The target was a GNAT family N-acetyltransferase from Psychrobacillus, possibly a single domain of that protein. Its site combined a loop and strand near the N-terminus with a neighbouring helix and the loop leading into it. The binder was a 69-residue minibinder that met this surface with its N-terminal loop and two helices.

Target sequence: MKGEMKMQIKMLQTEEDWQAVYPLIQQLRPHLTEDRYFELLKQMPTYQGLVIMDGALKAFIGFEECHNFYNERHIFVHDFVTNENDRSKGYGEMLMEALITHAKEYQFACIALESGIQRYDAHRFYETKMGFNKWCYSFRRKVFS

Starting binder sequence: SGEIPPAILLKIAFKLAEESGSPEKRRRYYEPFKRQWRVFEREAIGEVSPEELRRLREAKARLERRFGS

Backbone model:
């Protein structure tokens, strides 16, 4: 018997929710072990996540409320990944629109993110589909060799 | 619960479907929109005002004329 499966977007709330998301996050962060993932999450109490499900988990967006002197109170997106077998099916667009709706509801005026230099498809998605503008360069330096 | 209300997800699907003009994008947003409409009717229709329901029905009819044939 085939029941009609609904598409859902939900905020992650339980440890079980975060455990179910780990394989999808690992697609974006392939060196991240499950033990390290949970260790880091304990150090990130303000980190929140939204998922879109359509029978199975299709995409994840991880973000937090941030404050600094130039964006003031804003949302920063740390991780955004669509399951590799489900790309180009609109899940990313729907999930980002849900984050934008959330930001409006809680009166955030700004959503910011960083995207790796080589992620050209992601850059196009942000700029041409989701209304983002390039703003600044992000620089990183190792502290220890 | 953490679930984003079904009416909001439906409005997102409407917005994205209206921005599409190709058969590929039609499948991307219109087919899931049809599924989500049935979910909305079953689970959440009483959570919106009569005026908002009328606007949603008008949008649905518009999408069906554009993509439903």
């Amino acid at each position: 018997m085939k029941g009609e499966m609904k598409m859902q977007i939900k905020m992650l709330q339980t440890e079980e929710d975060w455990q179910a998301v780990y394989p999808l996050i690992q697609q974006l962060r392939p060196h991240l072990t499950e033990d390290r993932y949970f260790e880091l999450l304990k150090q990130m109490p303000t980190y929140q996540g939204l998922v879109i499900m359509d029978g199975a988990l299709k995409a994840f967006i991880g973000f937090e409320e941030c404050h600094n002197f130039y964006n003031e109170r804003h949302i920063f997106v740390h991780d955004f990944v669509t399951n590799e077998n489900d790309r180009s099916k609109g899940y990313g667009e729907m999930l980002m629109e849900a984050l934008i709706t959330h930001a409006k509801e809680y009166q955030f005026a700004c959503i910011a993110l960083e995207s790796g230099i080589q992620r050209y498809d992601a850059h196009r998605f942000y700029e041409t589909k989701m209304g983002f503008n390039k703003w600044c360069y992000s620089f990183r330096r190792k502290v220890f060799s | 619960s953490g679930e984003i209300p079904p009416a909001i997800l439906l409005k997102i699907a409407f917005k994205l479907a209206e921005e599409s003009g190709s058969p590929e994008k039609r499948r991307r947003y219109y087919e899931p929109f049809k599924r989500q409409w049935r979910v909305f009717e079953r689970e959440a229709i009483g959570e919106v005002s009569p005026e908002e329901l009328r606007r949603l029905r008008e949008a649905k009819a518009r999408l069906e004329r554009r993509f439903g044939s």

At the site, the target's Met7, Ile9 and Met94 offered a hydrophobic surface, bordered by charged residues including Glu4, Lys6, Asp54, Glu93 and Glu97. All structures and outcomes here were computed, and none was measured in an assay. Each variant was made from the best design so far and replaced it only if predicted to be better. Mutated residues always belong to the binder.

Seemingly, the variant with Arg28Met and Tyr29Phe had a higher predicted affinity than the starting design. In the second helix, Met28 kept arginine's packing against target Lys89 but lost its Gly90 contact and its hydrogen bond to the Ser88 backbone. Phe29 gave up tyrosine's hydrogen bond to target Glu93 and packed against Gly90, Glu93 and Met94. Nonpolar packing may have suited this patch better, though neither mutation was tested alone. Both were carried forward.

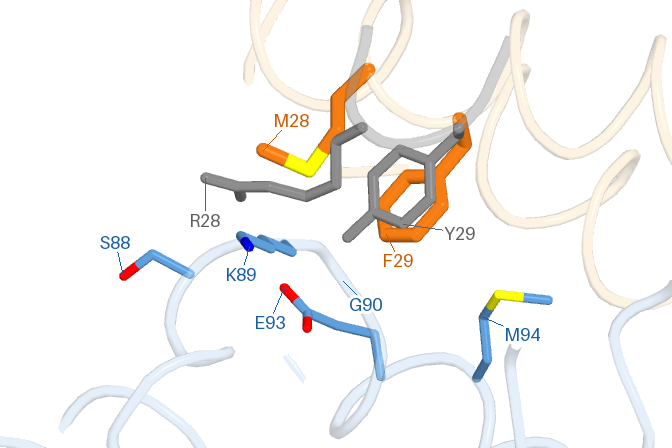
Arg28Met and Tyr29Phe beside target Ser88, Lys89, Gly90, Glu93 and Met94, with old side chains gray, new ones orange and target residues blue. Here and below, any dashes link polar atoms that lie close in one sampled model; the description keeps to bonds found in a majority of the models.

Next came Ile12Tyr with Met28Tyr. Relative to the best design so far, predicted affinity was sharply lowered. Ile12, in the first helix, had rested on target Met94, Glu97 and Ala98, and Met28 on Lys89. The variant could not be placed reliably on the target. A tyrosine may have been too bulky at either position.

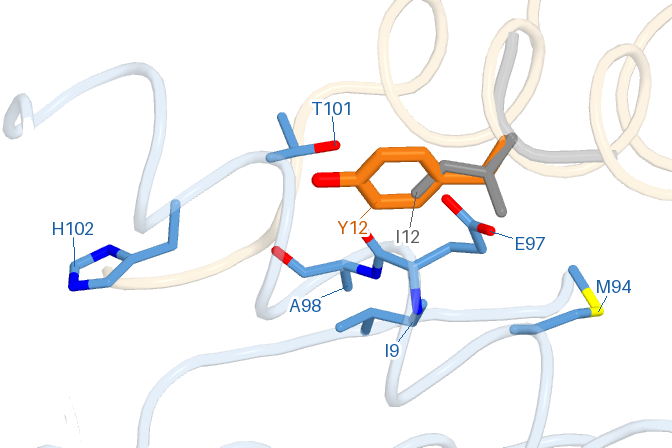
Ile12Tyr, laid onto the earlier design's pose, near target Met94, Glu97, Ala98 and Thr101.

If Glu3Asp and Ile12Met went ahead, the best design so far was expected to remain much the better binder. Glu3, in the N-terminal loop, had formed a salt bridge with target Lys6 and packed on Gln8. Again no trustworthy pose emerged. Both variants that replaced Ile12 fared badly, hinting that its compact, branched shape fitted the target helix, but each carried a second mutation.

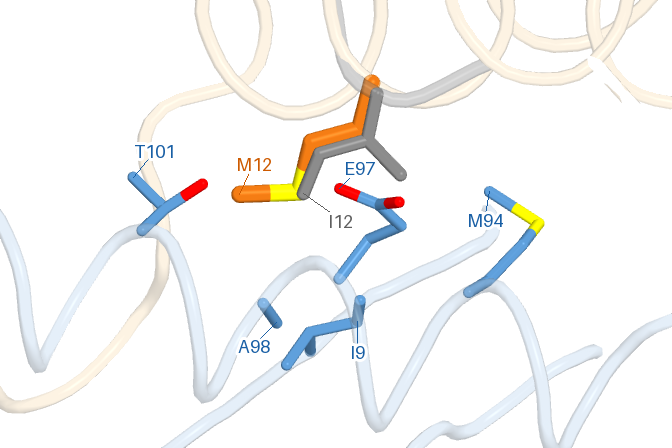
Ile12Met near target Ile9, Met94, Glu97 and Ala98.

For Phe29Leu, the computed call was far worse. The ring had covered target Gly90, Glu93 and Met94, whereas leucine only grazed Lys89 and Gly90. Hydrophobicity alone was apparently not enough. Glycine leaves the helix backbone exposed, and a broad, flat ring probably covered it better.

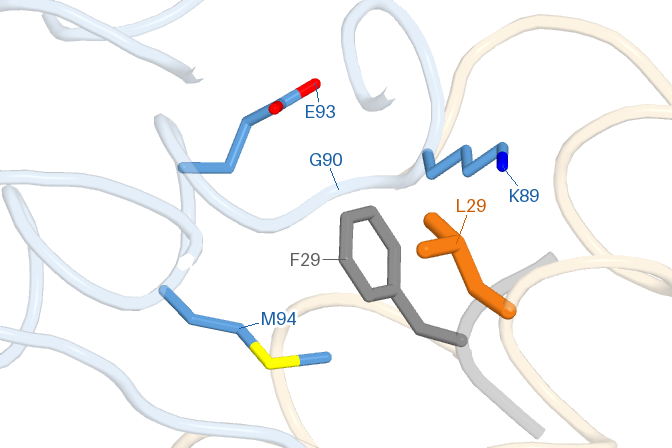
Phe29Leu beside target Lys89, Gly90, Glu93 and Met94.

Judged against the best design so far, Glu3Tyr conferred improved predicted binding. Tyrosine gave up the salt bridge to target Lys6, kept the Gln8 contact and added packing on Lys10. Lying against these long side chains seemed worth more than an exposed ion pair, especially as binder Glu43 also paired with Lys6. Tyr3 was carried forward.

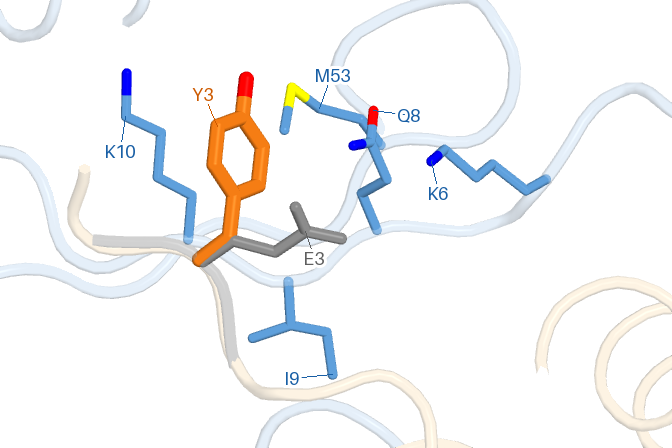
Glu3Tyr among target Lys6, Gln8, Ile9, Lys10 and Met53.

The bottom line on Val39Phe with Glu43Gln was poorer predicted binding. Both second-helix residues had engaged target Lys6, valine by packing and glutamate by a salt bridge, and neither replacement held a steady contact. Binder Phe33 gained packing on target Met7, but Gln36 lost its hold on that residue and Arg35 lost its salt bridge to target Asp54. The helix may have shifted.

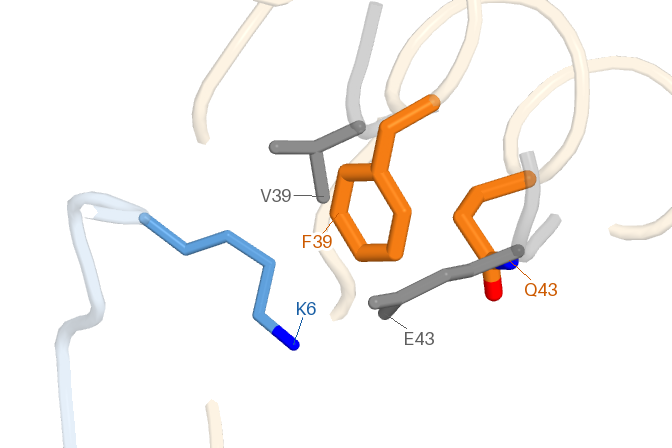
Val39Phe and Glu43Gln near target Lys6.

The variant with Leu16Trp and Arg35Val appeared to have far lower predicted affinity than the best design so far. Leu16, in the first helix, had packed on target Glu93, Met94 and Glu97, while Arg35, in the second, had touched Met7 and paired with Asp54. No dependable pose was found. Crowding by tryptophan, loss of the positive charge, or both could have been responsible.

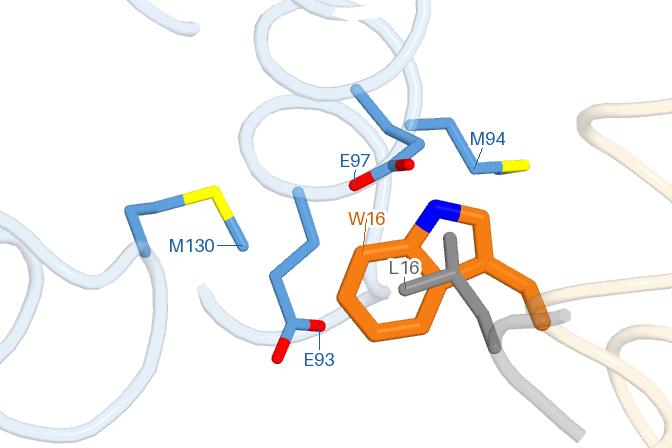
Leu16Trp near target Glu93, Met94, Glu97 and Met130.

With Pro32Tyr, modelled affinity was greatly raised relative to the best design so far. Proline, in the second helix, had touched only target Met7. Tyrosine kept that contact, reached Met94 and hydrogen-bonded to the Lys89 backbone. It probably filled space between the two methionines, whose flexible side chains pack well against aromatic rings, and removing proline may also have steadied the helix. Tyr32 was carried forward.

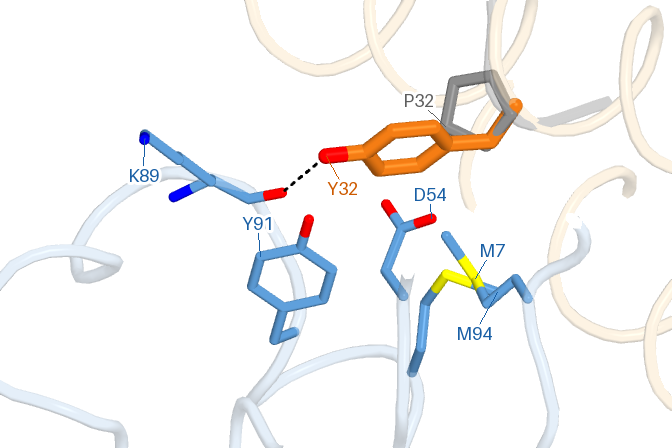
Pro32Tyr among target Met7, Asp54, Lys89, Tyr91 and Met94.

If Leu9Arg went ahead, the best design so far was predicted to stay the better binder. Leucine, in the first helix, had packed on target Met7, Ile9 and Met94. Arginine kept the first two, added Gln8 and hydrogen-bonded to the Met7 backbone, but lost Met94. The new bond probably did not repay placing a charge on this hydrophobic patch.

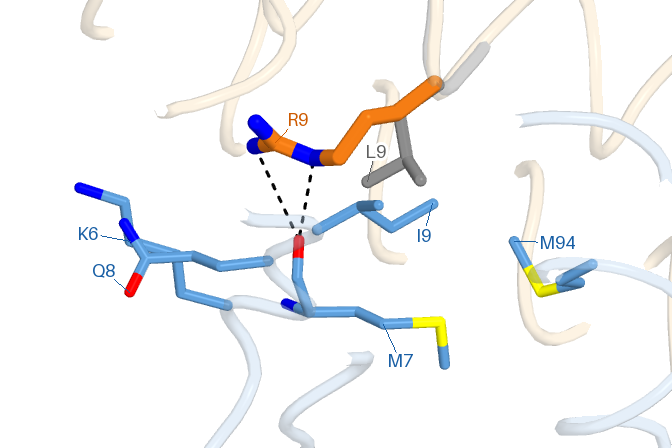
Leu9Arg beside target Met7, Gln8, Ile9 and Met94.

The predicted call on Leu16Thr was worse. Threonine retained target Met94 but lost leucine's packing on Glu93 and Glu97, presumably because it was too short. Elsewhere, binder Leu9 traded target Met94 for Gln8, Tyr3 picked up target Met53, and binder Glu19 came near the like-charged target Glu97.

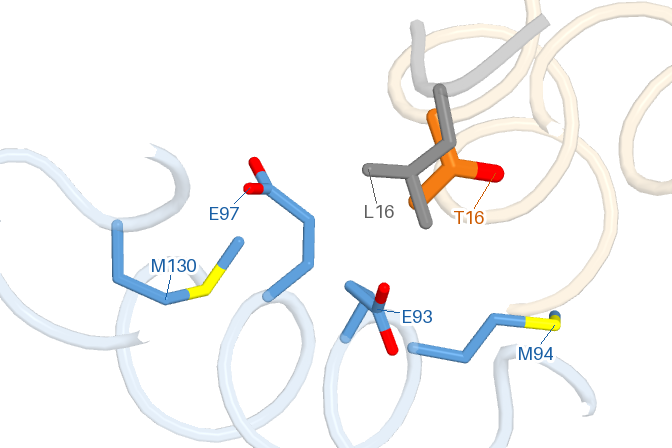
Leu16Thr near target Glu93, Met94 and Glu97.

Compared with the best design so far, Leu9Ile with Lys15Ala conferred essentially no change in predicted binding. The new isoleucine packed on target Gln8 and Ile9, leaving Met7 and Met94. Binder Tyr32 also lost Met94, while binder Ala13 gained it. In the first helix, Ala15 shed lysine's packing and salt bridge with target Glu97, but also its unfavourable closeness to Lys104. Gains and losses may have cancelled, and the pair was not kept.

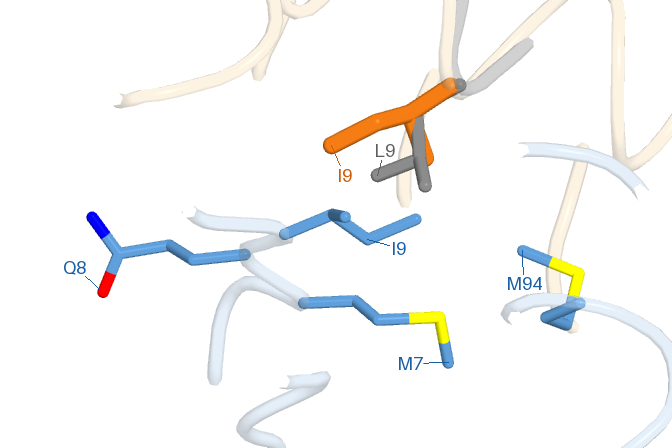
Leu9Ile beside target Met7, Gln8, Ile9 and Met94.

For Arg38Phe with Glu43Arg, the bottom line was much poorer predicted binding. Arg38, in the second helix, had packed and paired with target Glu4, whereas phenylalanine touched only Gly3. Arg43 made no steady contact where glutamate had paired with target Lys6, and binder Arg35 lost its hydrogen bond to the target's Met5 backbone. Removing two complementary charges was the likely cause, in unknown shares.

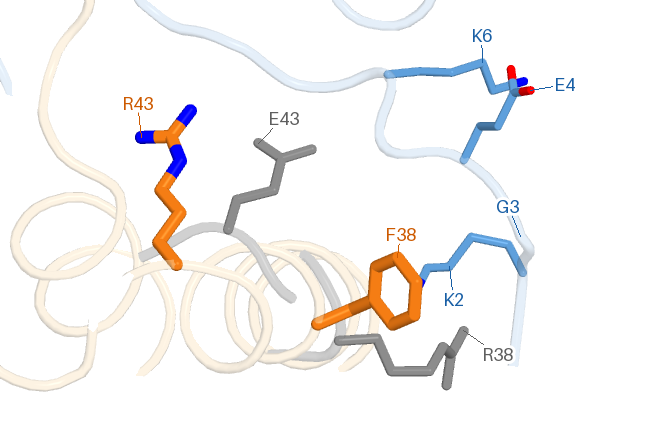
Arg38Phe and Glu43Arg near target Lys2, Gly3, Glu4 and Lys6.

Seemingly, the Leu9Lys variant's computed affinity was far below that of the best design so far. Lysine hydrogen-bonded to the target's Met7 backbone but packed only on Ile9, and binder Gln36 lost its own bond to that backbone. As with arginine, a charge seemed ill suited here. The larger drop may have reflected lysine's sparser packing.

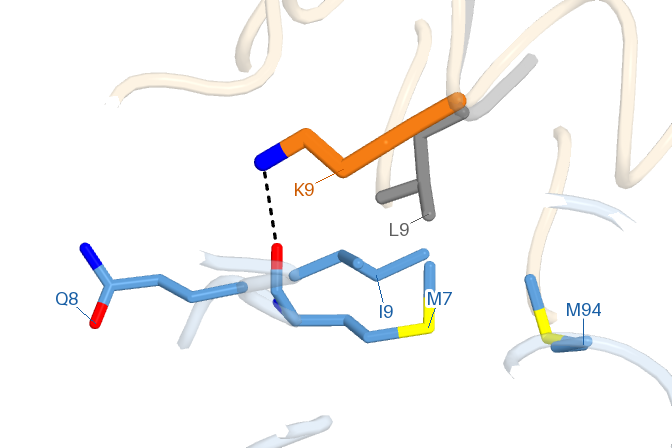
Leu9Lys beside target Met7, Gln8, Ile9 and Met94.

Arg35Gln came next, and predicted affinity was steeply lowered relative to the best design so far. Arginine had paired with target Asp54 and hydrogen-bonded to the Met5 backbone. With the shorter, neutral glutamine, the binder had no convincing pose. This single mutation suggested that arginine's charge and reach mattered, and that Arg35Val could have sufficed to undo the earlier double variant.

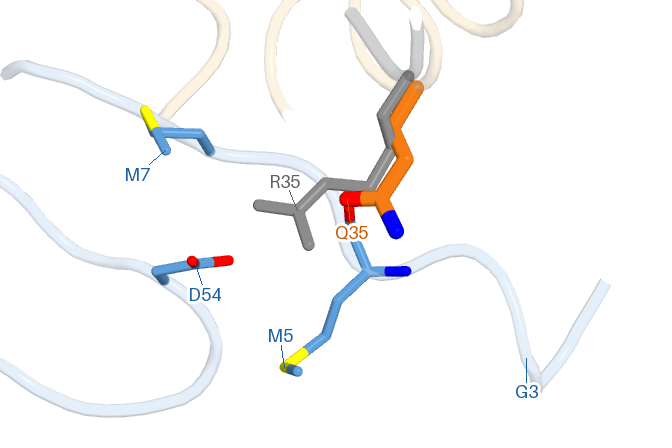
Arg35Gln, laid onto the earlier design's pose, near target Met5, Met7 and Asp54.

If Ser1Gly went ahead, the best design so far was expected to be roughly matched. The terminal serine only brushed target Lys10 and Gln13, and glycine brushed these and Met11. With so little at stake either way, Ser1 stayed.

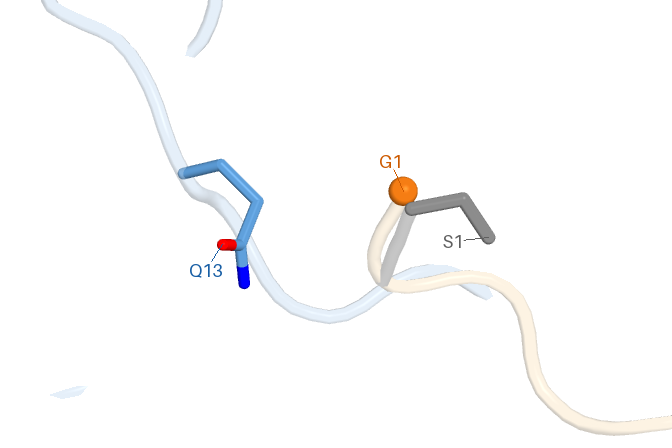
Ser1Gly near target Gln13.

For Leu9Val with Tyr32Trp, the modelled call was worse. Valine reached only target Ile9, although binder Ala13 picked up Met94. Tryptophan spread over target Met7, Lys89, Gly90, Tyr91 and Met94 but lacked tyrosine's hydrogen bond to the Lys89 backbone, and binder Arg35 lost its bond to target Met5. The wider ring did not deliver a net gain, though the smaller valine may have been at fault.

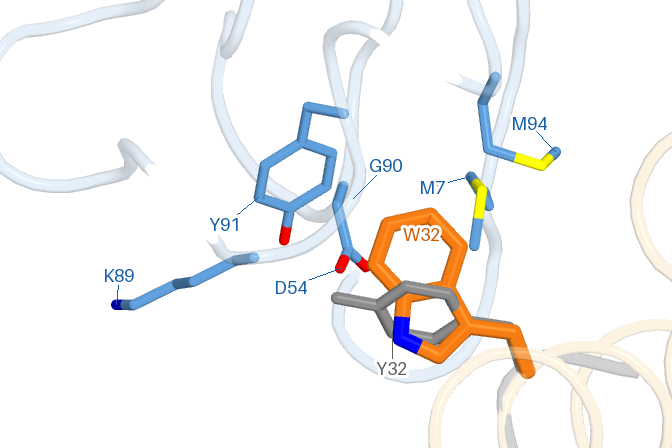
Tyr32Trp among target Met7, Lys89, Gly90, Tyr91 and Met94.

Judged against the best design so far, Glu43Asp conferred no appreciable change in predicted binding. Aspartate preserved the salt bridge to target Lys6, which glutamine and arginine had lost in their double variants. Charge seemed to matter more than length, and Glu43 stayed.

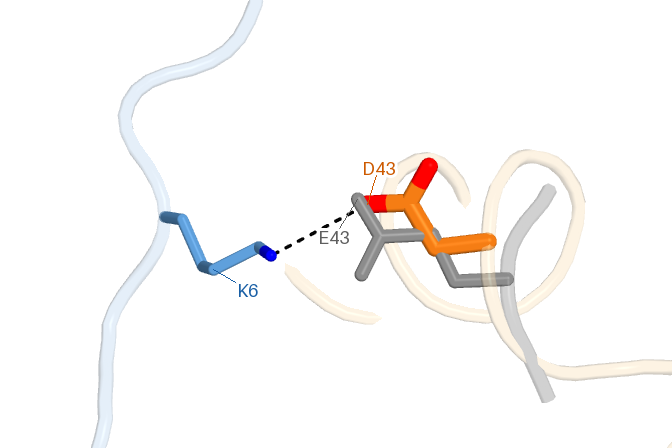
Glu43Asp beside target Lys6.

The bottom line on Gly2Ser was that predicted binding was about unaffected. Serine kept this loop position's backbone hydrogen bond with target Met11 and added packing on Lys10 and Gln13. Binder Arg35 lost its bond to the target's Met5 backbone, suggesting that its salt bridge was the more important contact. Gly2 stayed.

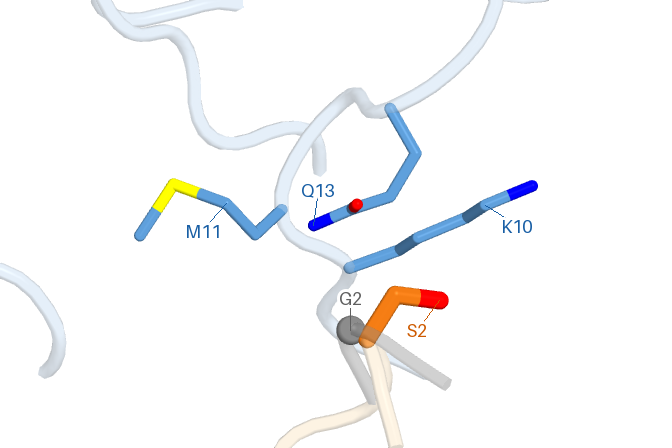
Gly2Ser near target Lys10, Met11 and Gln13.

The Tyr3Phe variant's predicted affinity seemed the same as that of the best design so far. Both rings packed on target Gln8 and Lys10, so the earlier gain probably came from the ring rather than its hydroxyl. Tyr3 stayed.

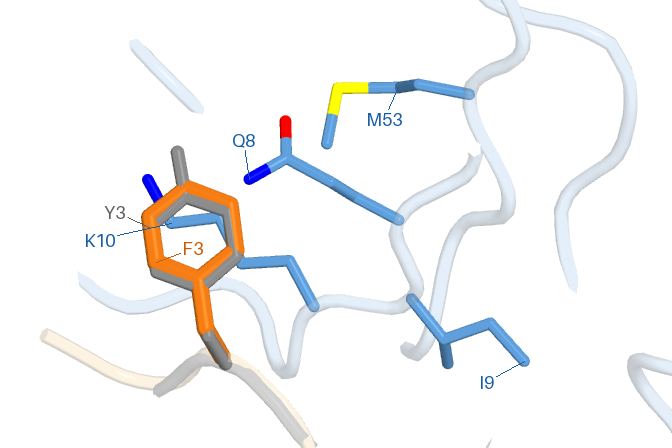
Tyr3Phe among target Gln8, Ile9, Lys10 and Met53.

The best design overall carried Glu3Tyr, Arg28Met, Tyr29Phe and Pro32Tyr. It was predicted to bind far better than the starting design, with a confidently modelled interface.

Final binder sequence: SGYIPPAILLKIAFKLAEESGSPEKRRMFYEYFKRQWRVFEREAIGEVSPEELRRLREAKARLERRFGS

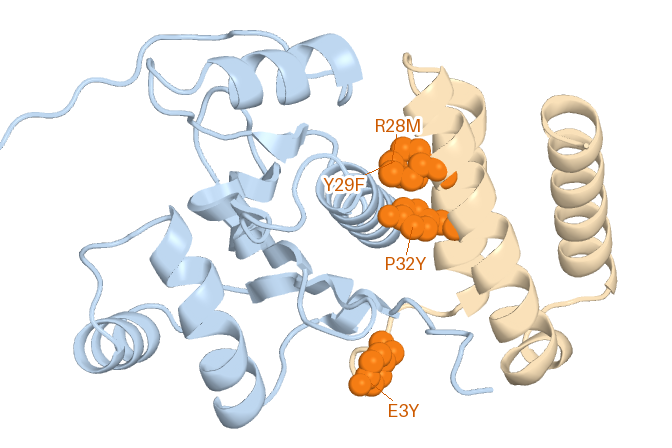
The whole final complex, with the target pale blue, the binder pale orange and side chains that differ from the start shown as orange spheres.

The predictions favoured a hydrophobic centre over the target's Met7, Ile9, Gly90 and Met94. On the binder, that meant tyrosine at 32, which also bonded to the target backbone, phenylalanine at 29, and aliphatic residues at 9, 12 and 16, ideally leucine, isoleucine and leucine. Methionine at 28 was favoured only in combination with Phe29. The binder's N-terminal loop paired with the target strand through the backbone at 2 and 4, and did best with tyrosine or phenylalanine at 3, while position 1 mattered little.

Around that centre, the predictions favoured complementary charges: arginine at 35 for target Asp54 and, on evidence partly from double variants, arginine at 38 for Glu4 and either acidic residue at 43 for Lys6. They disfavoured a positive charge at 9, smaller side chains at 16 or 29, and a neutral residue at 35. Bulky rings at 12, 16, 28 or 39 also looked risky, although each was tried only alongside another mutation.